Interviewer: What surface does this nanobody cover on its target, the Pcc1-like subunit of the KEOPS complex from Halobacteria?

The target sequence is MARAHDAVLSFSFEDERRARIVERSVRPEVGQIAGDRTTASLDREGETVTVTVSADDLVALRAGINTWSTLVSVGERADAVATGRY

The starting nanobody is QVQLQESGGGLVQAGGSLRLSCTASGRTSRLLLMGWFRQAPGKEREFVATVNRKSGSTDYADSVKGRFTISRDNAKNTVYLQMNSLKPEDTAVYYCAAARFYITTPELFAQYWGQGTQVTVSS

Modelled complex:
């Protein structure tokens, strides 16, 4: 087993369309971010996007959680701007 | 952008009780978890309690189980921390925290933070 610590983050959206948009916004980042002290995987089921973060230690895990929650928030905001929502 | 405002802190005698409140404002529509952390002087911020606003499920740090109760009032976008049987070691700045996601490690849930409210427990 490569990593000692895991966290699963589940983000629920208003509907499946929003979840798909956010998923598409953040999926390219999976390989770009996860190469350091963390790895991450991304999945979407219906209106829920799930990010699993694995890290070597608790400090790295906290950092990974912060990074991915920020990325999802950015993707969500980009959709809101595109549709005229904030 | 989510703003969290704590209230209810103060000075209380050991063995006493105190109730903290935290009200969320701004873009609150997707907030799922709300809860509390605390930081005593010279120590790292530590998890206290969290509640899932949709399911009502709660989690507590071992150090406060049986003494503290977290509850919610979704109509007011508010959570409460009822603190009973207070001890001097409960003295800390208490921070409200919130997140738009569920997380399997509740100690790491905080996405948004409040400003903090001081709780002082005298012997």

Designer: It covers an exposed strand edge and the neighboring helices. Numbering each chain sequentially, the binder's CDR3 loop pairs through Tyr102 and Thr104 with the backbone of the target's Ser10 and Val8. The binder's Phe101, Ile103 and Leu108 cover a hydrophobic patch that includes the target's Leu9, Phe11, Leu61 and Ile65, while CDR1 reaches the rim. All structures and binding outcomes here are computed, with no experiment behind them.

Interviewer: Take asparagine in place of Tyr102, which pairs with the target's Ser10 backbone. Is that expected to enhance or reduce affinity?

Designer: To enhance it, so this becomes the working design. The backbone hydrogen bond stays, and the binder's Arg30 now rests against the target's Glu76. The ring seems dispensable, though the contacts don't clearly explain the gain.

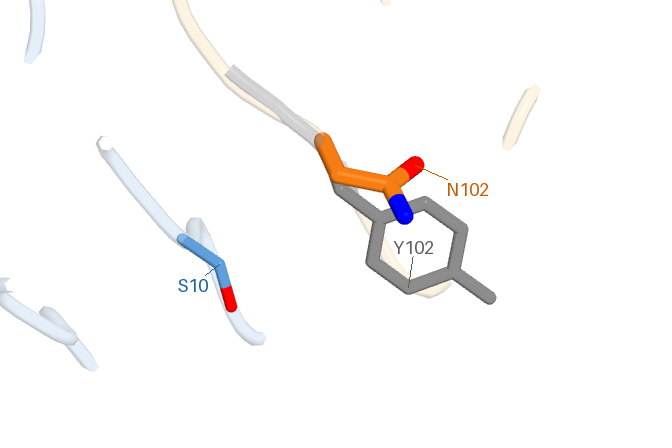
Asparagine in place of Tyr102 beside Ser10, with the old side chain gray, the new one orange and the target blue. The close-ups each come from a single predicted structure, whose polar contacts are dashed; a bond that most other predictions lack is treated as absent in the text.

Interviewer: Thr105 only grazes the target's Asp6 and Ala7. How does isoleucine there stack up against the working design?

Designer: Roughly level in predicted binding, so it isn't kept. Isoleucine settles against Ala7, but that small contact apparently adds little.

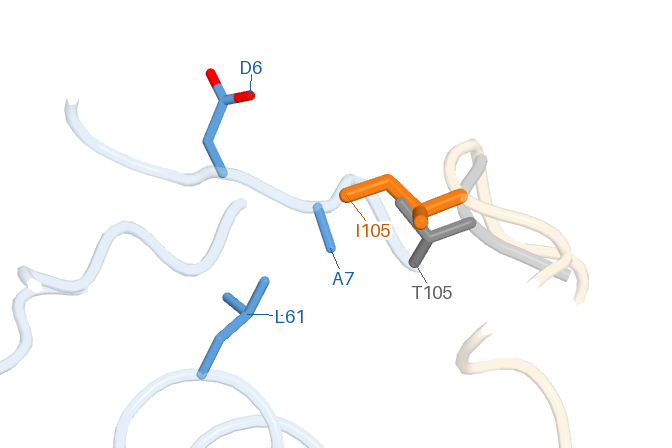
Isoleucine in place of Thr105, near the target's Asp6, Ala7 and Leu61.

Interviewer: Consider asparagine in place of both Arg27 and Thr105, with valine in place of Ile103. Arg27 skims the target's Arg77, Ala80 and Tyr86, Thr105 skims the strand, and Ile103 lies on Ala7, Leu9 and Ile65. Is the predicted effect on affinity positive, negative or null?

Designer: Negative. Asn105 bonds to the Asp6 backbone and touches Ala7, but Asn27 finds no lasting partner and Val103 keeps only Leu9. Thinner hydrophobic packing is a plausible cause, though the changes can't be separated here.

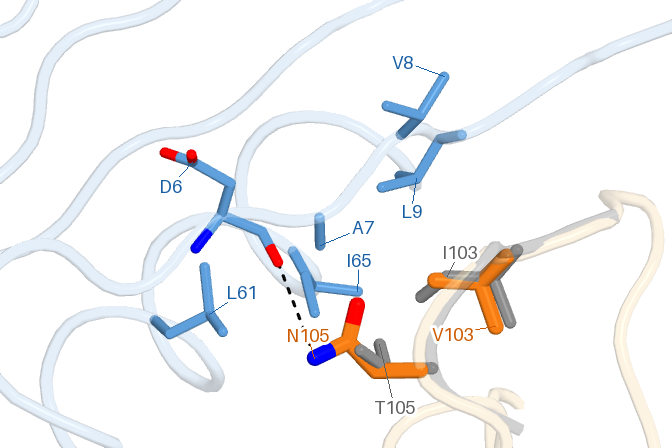
Valine in place of Ile103 and asparagine in place of Thr105, with the target's Asp6, Ala7, Leu9 and Ile65.

Interviewer: What about glutamine in place of Leu32, leucine in place of Phe101 and valine in place of Thr104? Leu32 brushes the target's Ser10, Phe101 sits on Leu9, Phe11 and Ser69, and Thr104 bonds to Val8. Would that be a step backward?

Designer: Yes, predicted binding worsens sharply, and no reliable bound arrangement emerges. Removing both an aromatic ring and a hydrogen-bonding hydroxyl may be too much, but no single change can be blamed.

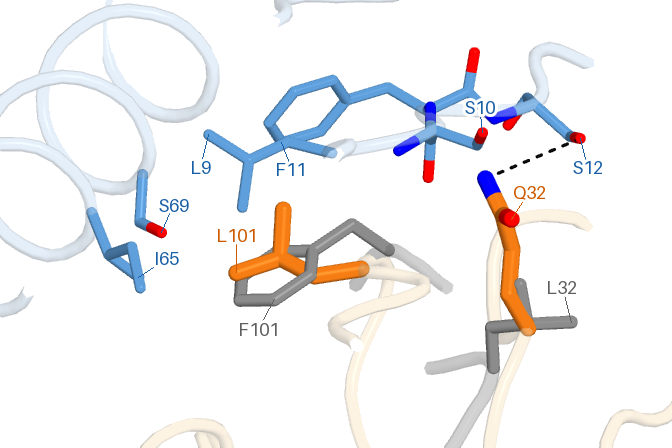
Leucine in place of Phe101 and glutamine in place of Leu32, near the target's Leu9, Ser10 and Phe11.

Interviewer: Try aspartate in place of Arg100, tyrosine in place of Asn102 and valine in place of Thr105. Arg100 lightly touches the target's Ser10, Phe11 and Glu76, Asn102 pairs with Ser10, and Thr105 grazes Asp6 and Ala7. Would this hurt the binder's grip?

Designer: No, binding is expected to hold steady, and the working design stands. Asp100 has no stable partner, Tyr102 bonds to and leans on Ser10, and Val105 meets Ala7. These positions look tolerant, although gains and losses could be cancelling.

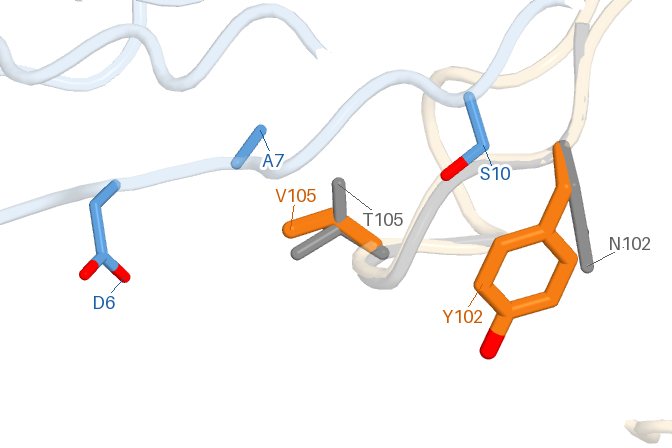
Tyrosine in place of Asn102 and valine in place of Thr105, along the target's Asp6, Ala7 and Ser10.

Interviewer: Is threonine in place of Asn102, the partner of the target's Ser10, expected to enhance or reduce affinity?

Designer: Neither, so asparagine stays. The backbone bond persists, probably because it needs no particular side chain. The binder's Arg100 gains a salt bridge to the target's Glu76, with no evident benefit.

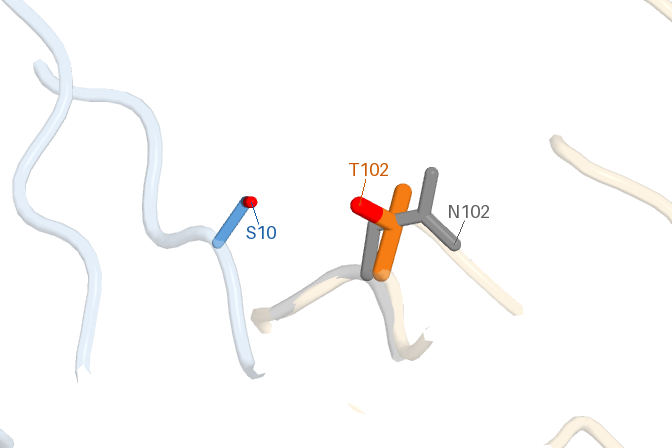
Threonine in place of Asn102, opposite the target's Ser10.

Interviewer: Combine asparagine in place of Arg100, tyrosine in place of Asn102 and threonine in place of Ile103. The old residues respectively brush the target, pair with its strand and cover its Ala7, Leu9 and Ile65. How does this variant compare?

Designer: Far behind in predicted binding. Asn100 makes no steady contact, Tyr102 keeps the pairing, and Thr103 trades hydrophobic packing for a bond to the target's Val8 backbone. Since changes at 100 and 102 were tolerated earlier, I suspect the polar residue at 103.

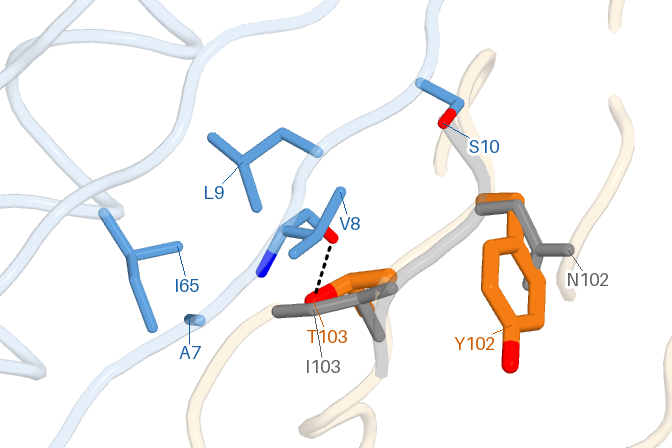
Threonine in place of Ile103 and tyrosine in place of Asn102, with the target's Val8, Leu9, Ser10 and Ile65.

Interviewer: Phe101 rests on the target's Leu9, Phe11 and Ser69. Is the computed effect of tryptophan there positive, negative or null?

Designer: Strongly negative. Tryptophan touches the same residues and Arg100 bridges to the target's Glu76, but the binder's Arg30 loses its bond to Ser12 and its packing against Phe13 and Glu76. The larger ring may disturb how the loops sit.

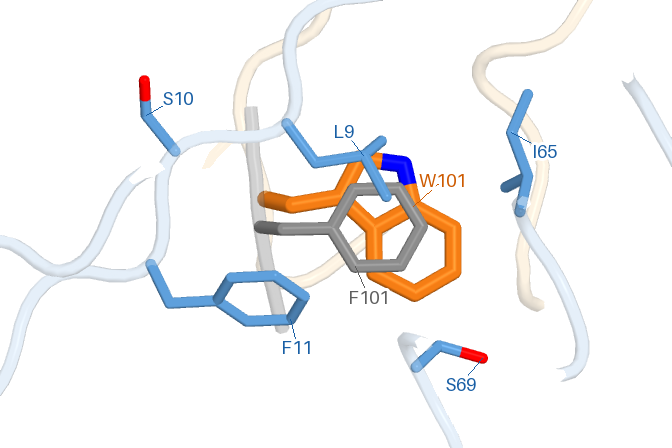
Tryptophan in place of Phe101, among the target's Leu9, Phe11 and Ser69.

Interviewer: Thr104 touches the target's Val8 and bonds to its backbone through both main chain and side chain. Would phenylalanine there be a step backward?

Designer: Yes, a large one in the prediction, with no dependable placement of the binder. Phenylalanine lacks the hydroxyl, and its bulk probably crowds the paired strands.

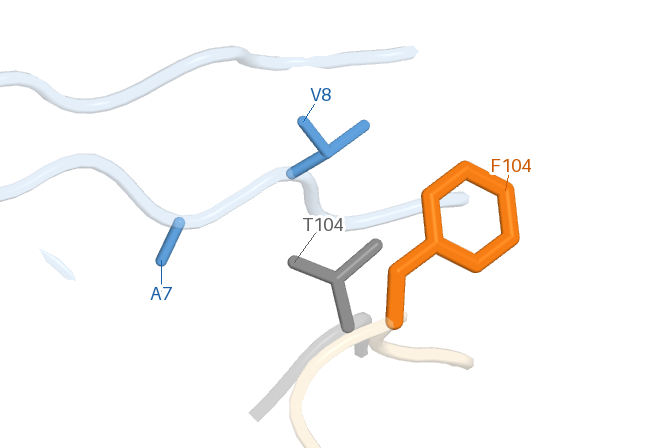
Phenylalanine in place of Thr104, beside the target's Ala7 and Val8.

Interviewer: Now take asparagine in place of Arg30, proline in place of Phe101 and leucine in place of Ile103. Arg30 engages the target's Ser12, Phe13 and Glu76, while the others cover the patch around Leu9. Would the grip suffer?

Designer: Yes, it is expected to weaken greatly, and the complex has no trustworthy arrangement. Proline removes the ring and constrains the backbone beside the strand pairing, which could matter, but the other changes may contribute.

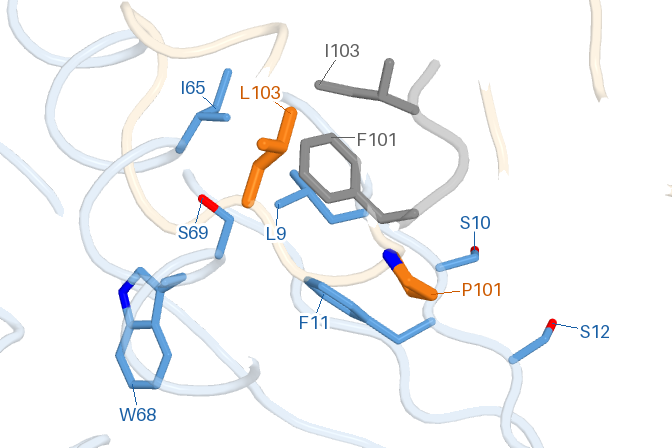
Proline in place of Phe101 and leucine in place of Ile103, laid onto the earlier design's pose near the target's Leu9, Phe11 and Ile65.

Interviewer: Gln111 hydrogen-bonds to the target's Ser73, on a helix. Is leucine there expected to enhance or reduce affinity?

Designer: To reduce it greatly. Leucine lies against Ser69 but cannot make the hydrogen bond, which suggests this serine-lined surface suits a polar partner.

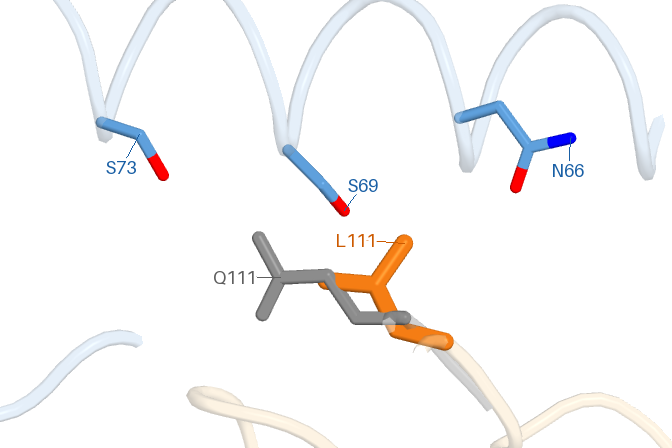
Leucine in place of Gln111, facing the target's Asn66, Ser69 and Ser73.

Interviewer: How does a variant stack up with glutamine in place of Arg100, leucine in place of Ile103 and phenylalanine in place of Tyr112? Arg100 and Tyr112 hardly touch the target, while Ile103 spans its Ala7, Leu9 and Ile65.

Designer: Far behind, as modelled. Gln100 bonds to the target's Ser73, Phe112 has no stable contact, and Leu103 misses Ala7. The binder's Arg30 also loses its bond to Ser12. Leucine's different branching may fit poorly, though it isn't tested alone.

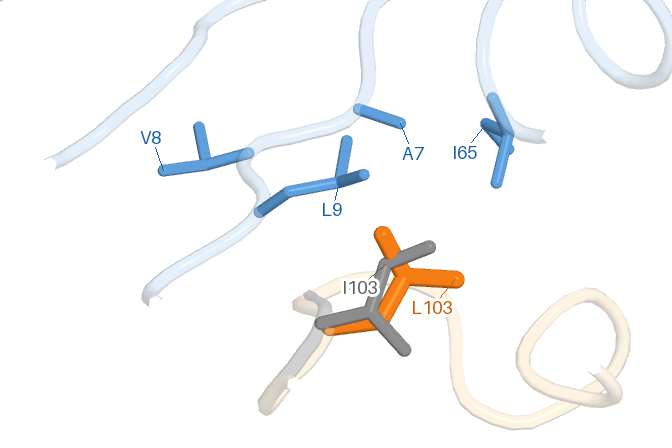
Leucine in place of Ile103, with the target's Ala7, Leu9 and Ile65.

Interviewer: Consider methionine in place of Arg27, glutamine in place of Arg100 and leucine in place of Asn102. Both arginines touch only lightly, and Asn102 pairs with the target's Ser10. Positive, negative or null?

Designer: Negative for predicted affinity. Met27 grazes the target's Arg77, Gln100 bonds to Ser73, and Leu102 keeps the pairing. Those contacts don't account for the decline.

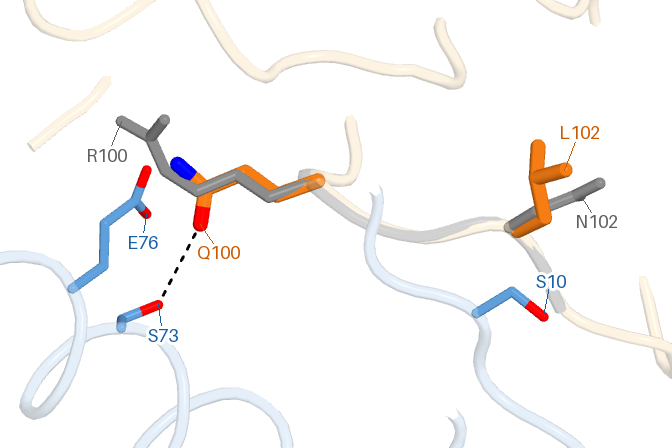
Leucine in place of Asn102 and glutamine in place of Arg100, near the target's Ser10, Ser73 and Glu76.

Interviewer: Tyr112 just reaches the target's Ser73. Would leucine there be a step backward?

Designer: No, the prediction is more like standing still, and tyrosine stays. Leucine makes no lasting contact, while Arg100 bridges to the target's Glu76. The ring likely contributes little.

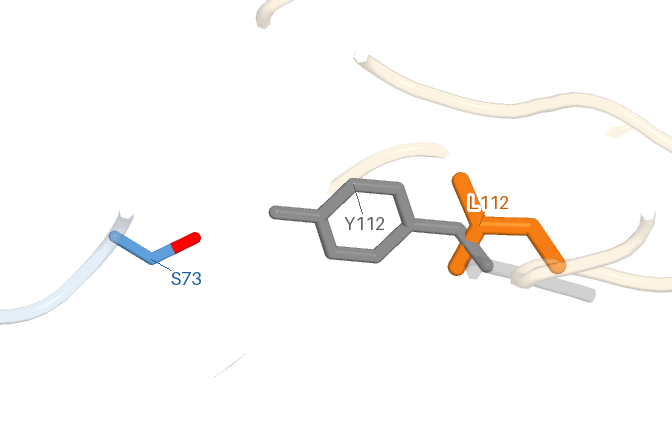
Leucine in place of Tyr112, near the target's Ser73.

Interviewer: Take isoleucine in place of both Leu31 and Thr105, with glutamate in place of Asn102. Leu31 has no steady contact, Thr105 grazes the target's Asp6 and Ala7, and Asn102 pairs with Ser10. Would this hurt the grip?

Designer: No, it is predicted to improve it, and all three changes enter the working design. Ile31 makes no steady contact either, Glu102 keeps the pairing, and Ile105 rests on Ala7. The binder's Arg100 now engages the target's Phe11, Ser12 and Glu76, while Arg30 loses its Ser12 bond and Glu76 packing. Ile105 alone was neutral, so the gain may come from the others or the combination.

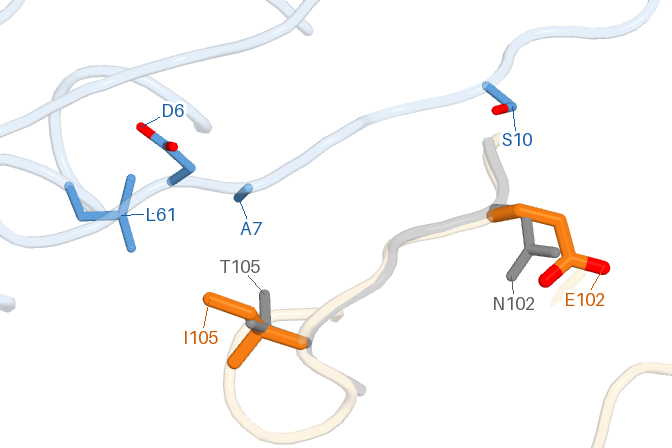
Glutamate in place of Asn102 and isoleucine in place of Thr105, with the target's Asp6, Ala7 and Ser10.

Interviewer: Is leucine in place of Phe101, which covers the target's Leu9, Phe11 and Ser69, expected to enhance or reduce affinity on its own?

Designer: To reduce it severely, leaving no credible bound pose. With tryptophan also faring badly, the site seems to need phenylalanine's size and shape as well as its hydrophobicity.

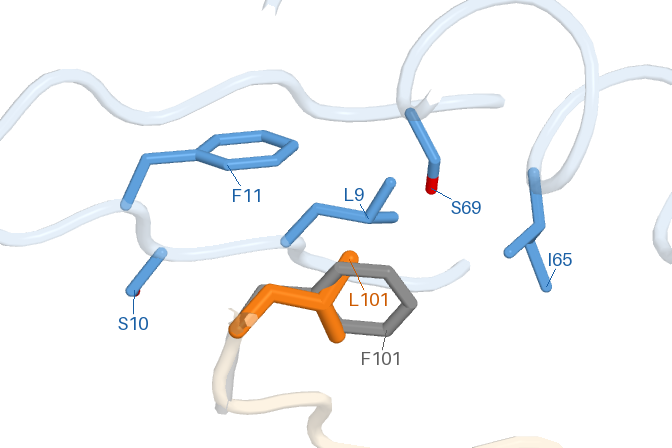
Leucine in place of Phe101, among the target's Leu9, Phe11 and Ser69.

Interviewer: Arg30 now forms salt bridges with the target's Glu14 and Glu76. How does proline there compare?

Designer: Roughly level in computed binding, so arginine remains. Proline holds no steady contact. Salt bridges at an exposed rim may add little because water competes for the charges.

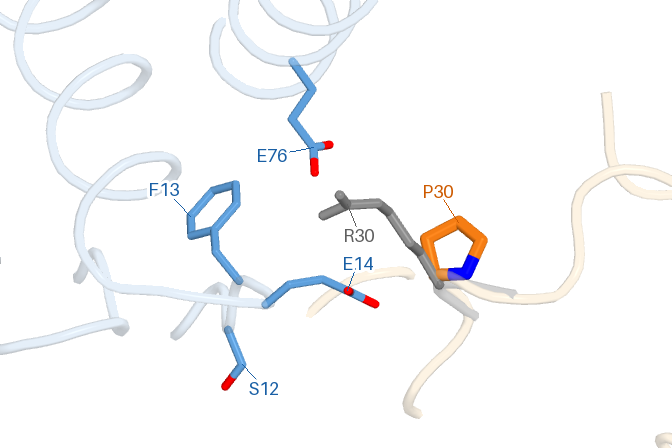
Proline in place of Arg30, near the target's Phe13, Glu14 and Glu76.

Interviewer: What about valine in place of Ile103 by itself, over the target's Ala7, Leu9 and Ile65? Is the predicted effect positive, negative or null?

Designer: Negative. Valine retains only Leu9, and although the binder's Phe101 picks up Ile65, Gln111 loses its bond to the target's Ser73. One carbon fewer probably leaves the patch underfilled.

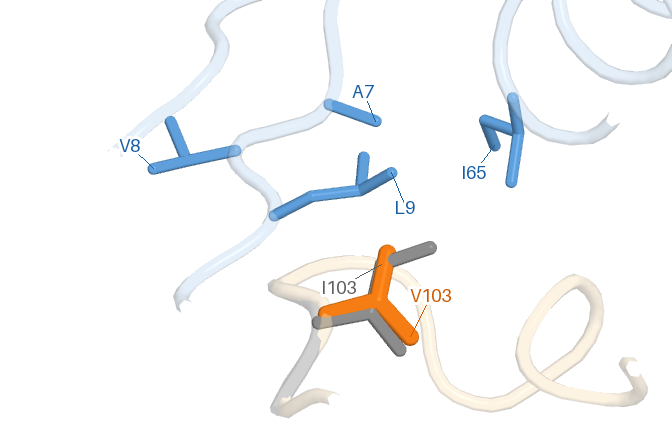
Valine in place of Ile103, with the target's Ala7, Leu9 and Ile65.

Interviewer: Leu32 has no steady target contact in the working design. Would isoleucine there be a step backward?

Designer: No, a predicted step forward, and it is kept. Isoleucine has no steady contact either. The binder's Arg30 regains its bond to the target's Ser12, while Arg100 lets go of Phe11, Ser12 and Glu76. The effect may be indirect, through loop shape, but the contacts don't settle it.

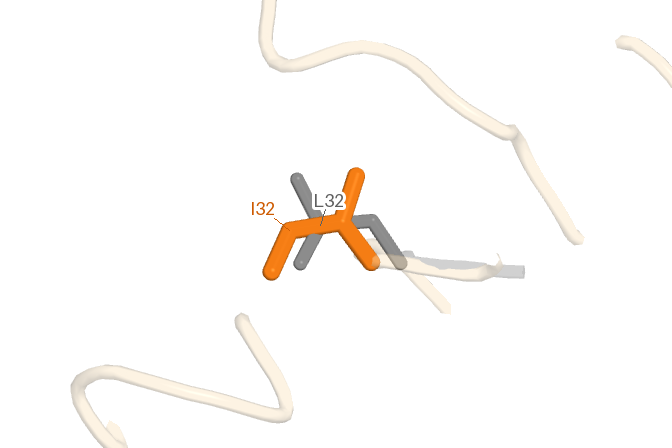
Isoleucine in place of Leu32, with no target residue close enough to be drawn.

Interviewer: Which design comes out best overall?

Designer: That last variant, carrying Ile31, Ile32, Glu102 and Ile105. It has a confidently modelled interface and is predicted to bind far better than the start.

Its sequence is QVQLQESGGGLVQAGGSLRLSCTASGRTSRIILMGWFRQAPGKEREFVATVNRKSGSTDYADSVKGRFTISRDNAKNTVYLQMNSLKPEDTAVYYCAAARFEITIPELFAQYWGQGTQVTVSS

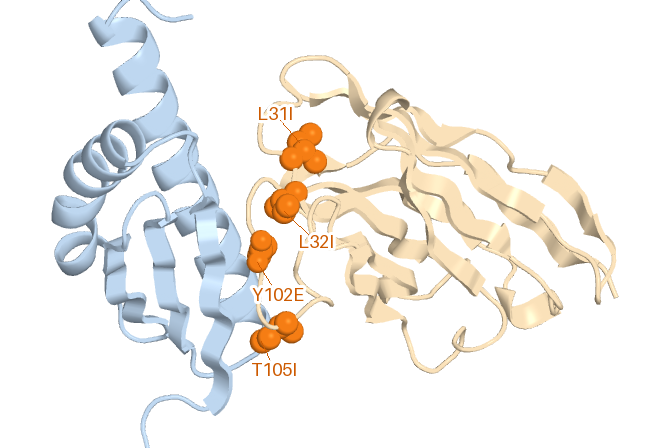
The final complex, with the target pale blue, the binder pale orange and side chains that differ from the start as orange spheres.

Interviewer: So what does this target want from a binder?

Designer: The predictions favor backbone pairing with its Val8 and Ser10, beside closely fitted hydrophobic side chains. On the binder, that means phenylalanine at 101, isoleucine at 103 and threonine at 104, whose small hydroxyl-bearing side chain also bonds to the strand. Leu108 covers the target's Leu61 and Ile65 but is never varied. Glutamine is favored over leucine at 111, although its bond to the target's Ser73 isn't evident in the final model.

Binder positions 30, 102, 105 and 112 allow more freedom, and the best design has small polar or acidic predecessors and neighbors tuned only lightly: glutamate at 102, with isoleucines at 105 and just off the interface at 31 and 32. The predictions argue against resizing Phe101, shortening Ile103 or making it polar, adding bulk at 104, and counting on a new rim contact to make up for lost packing at the center.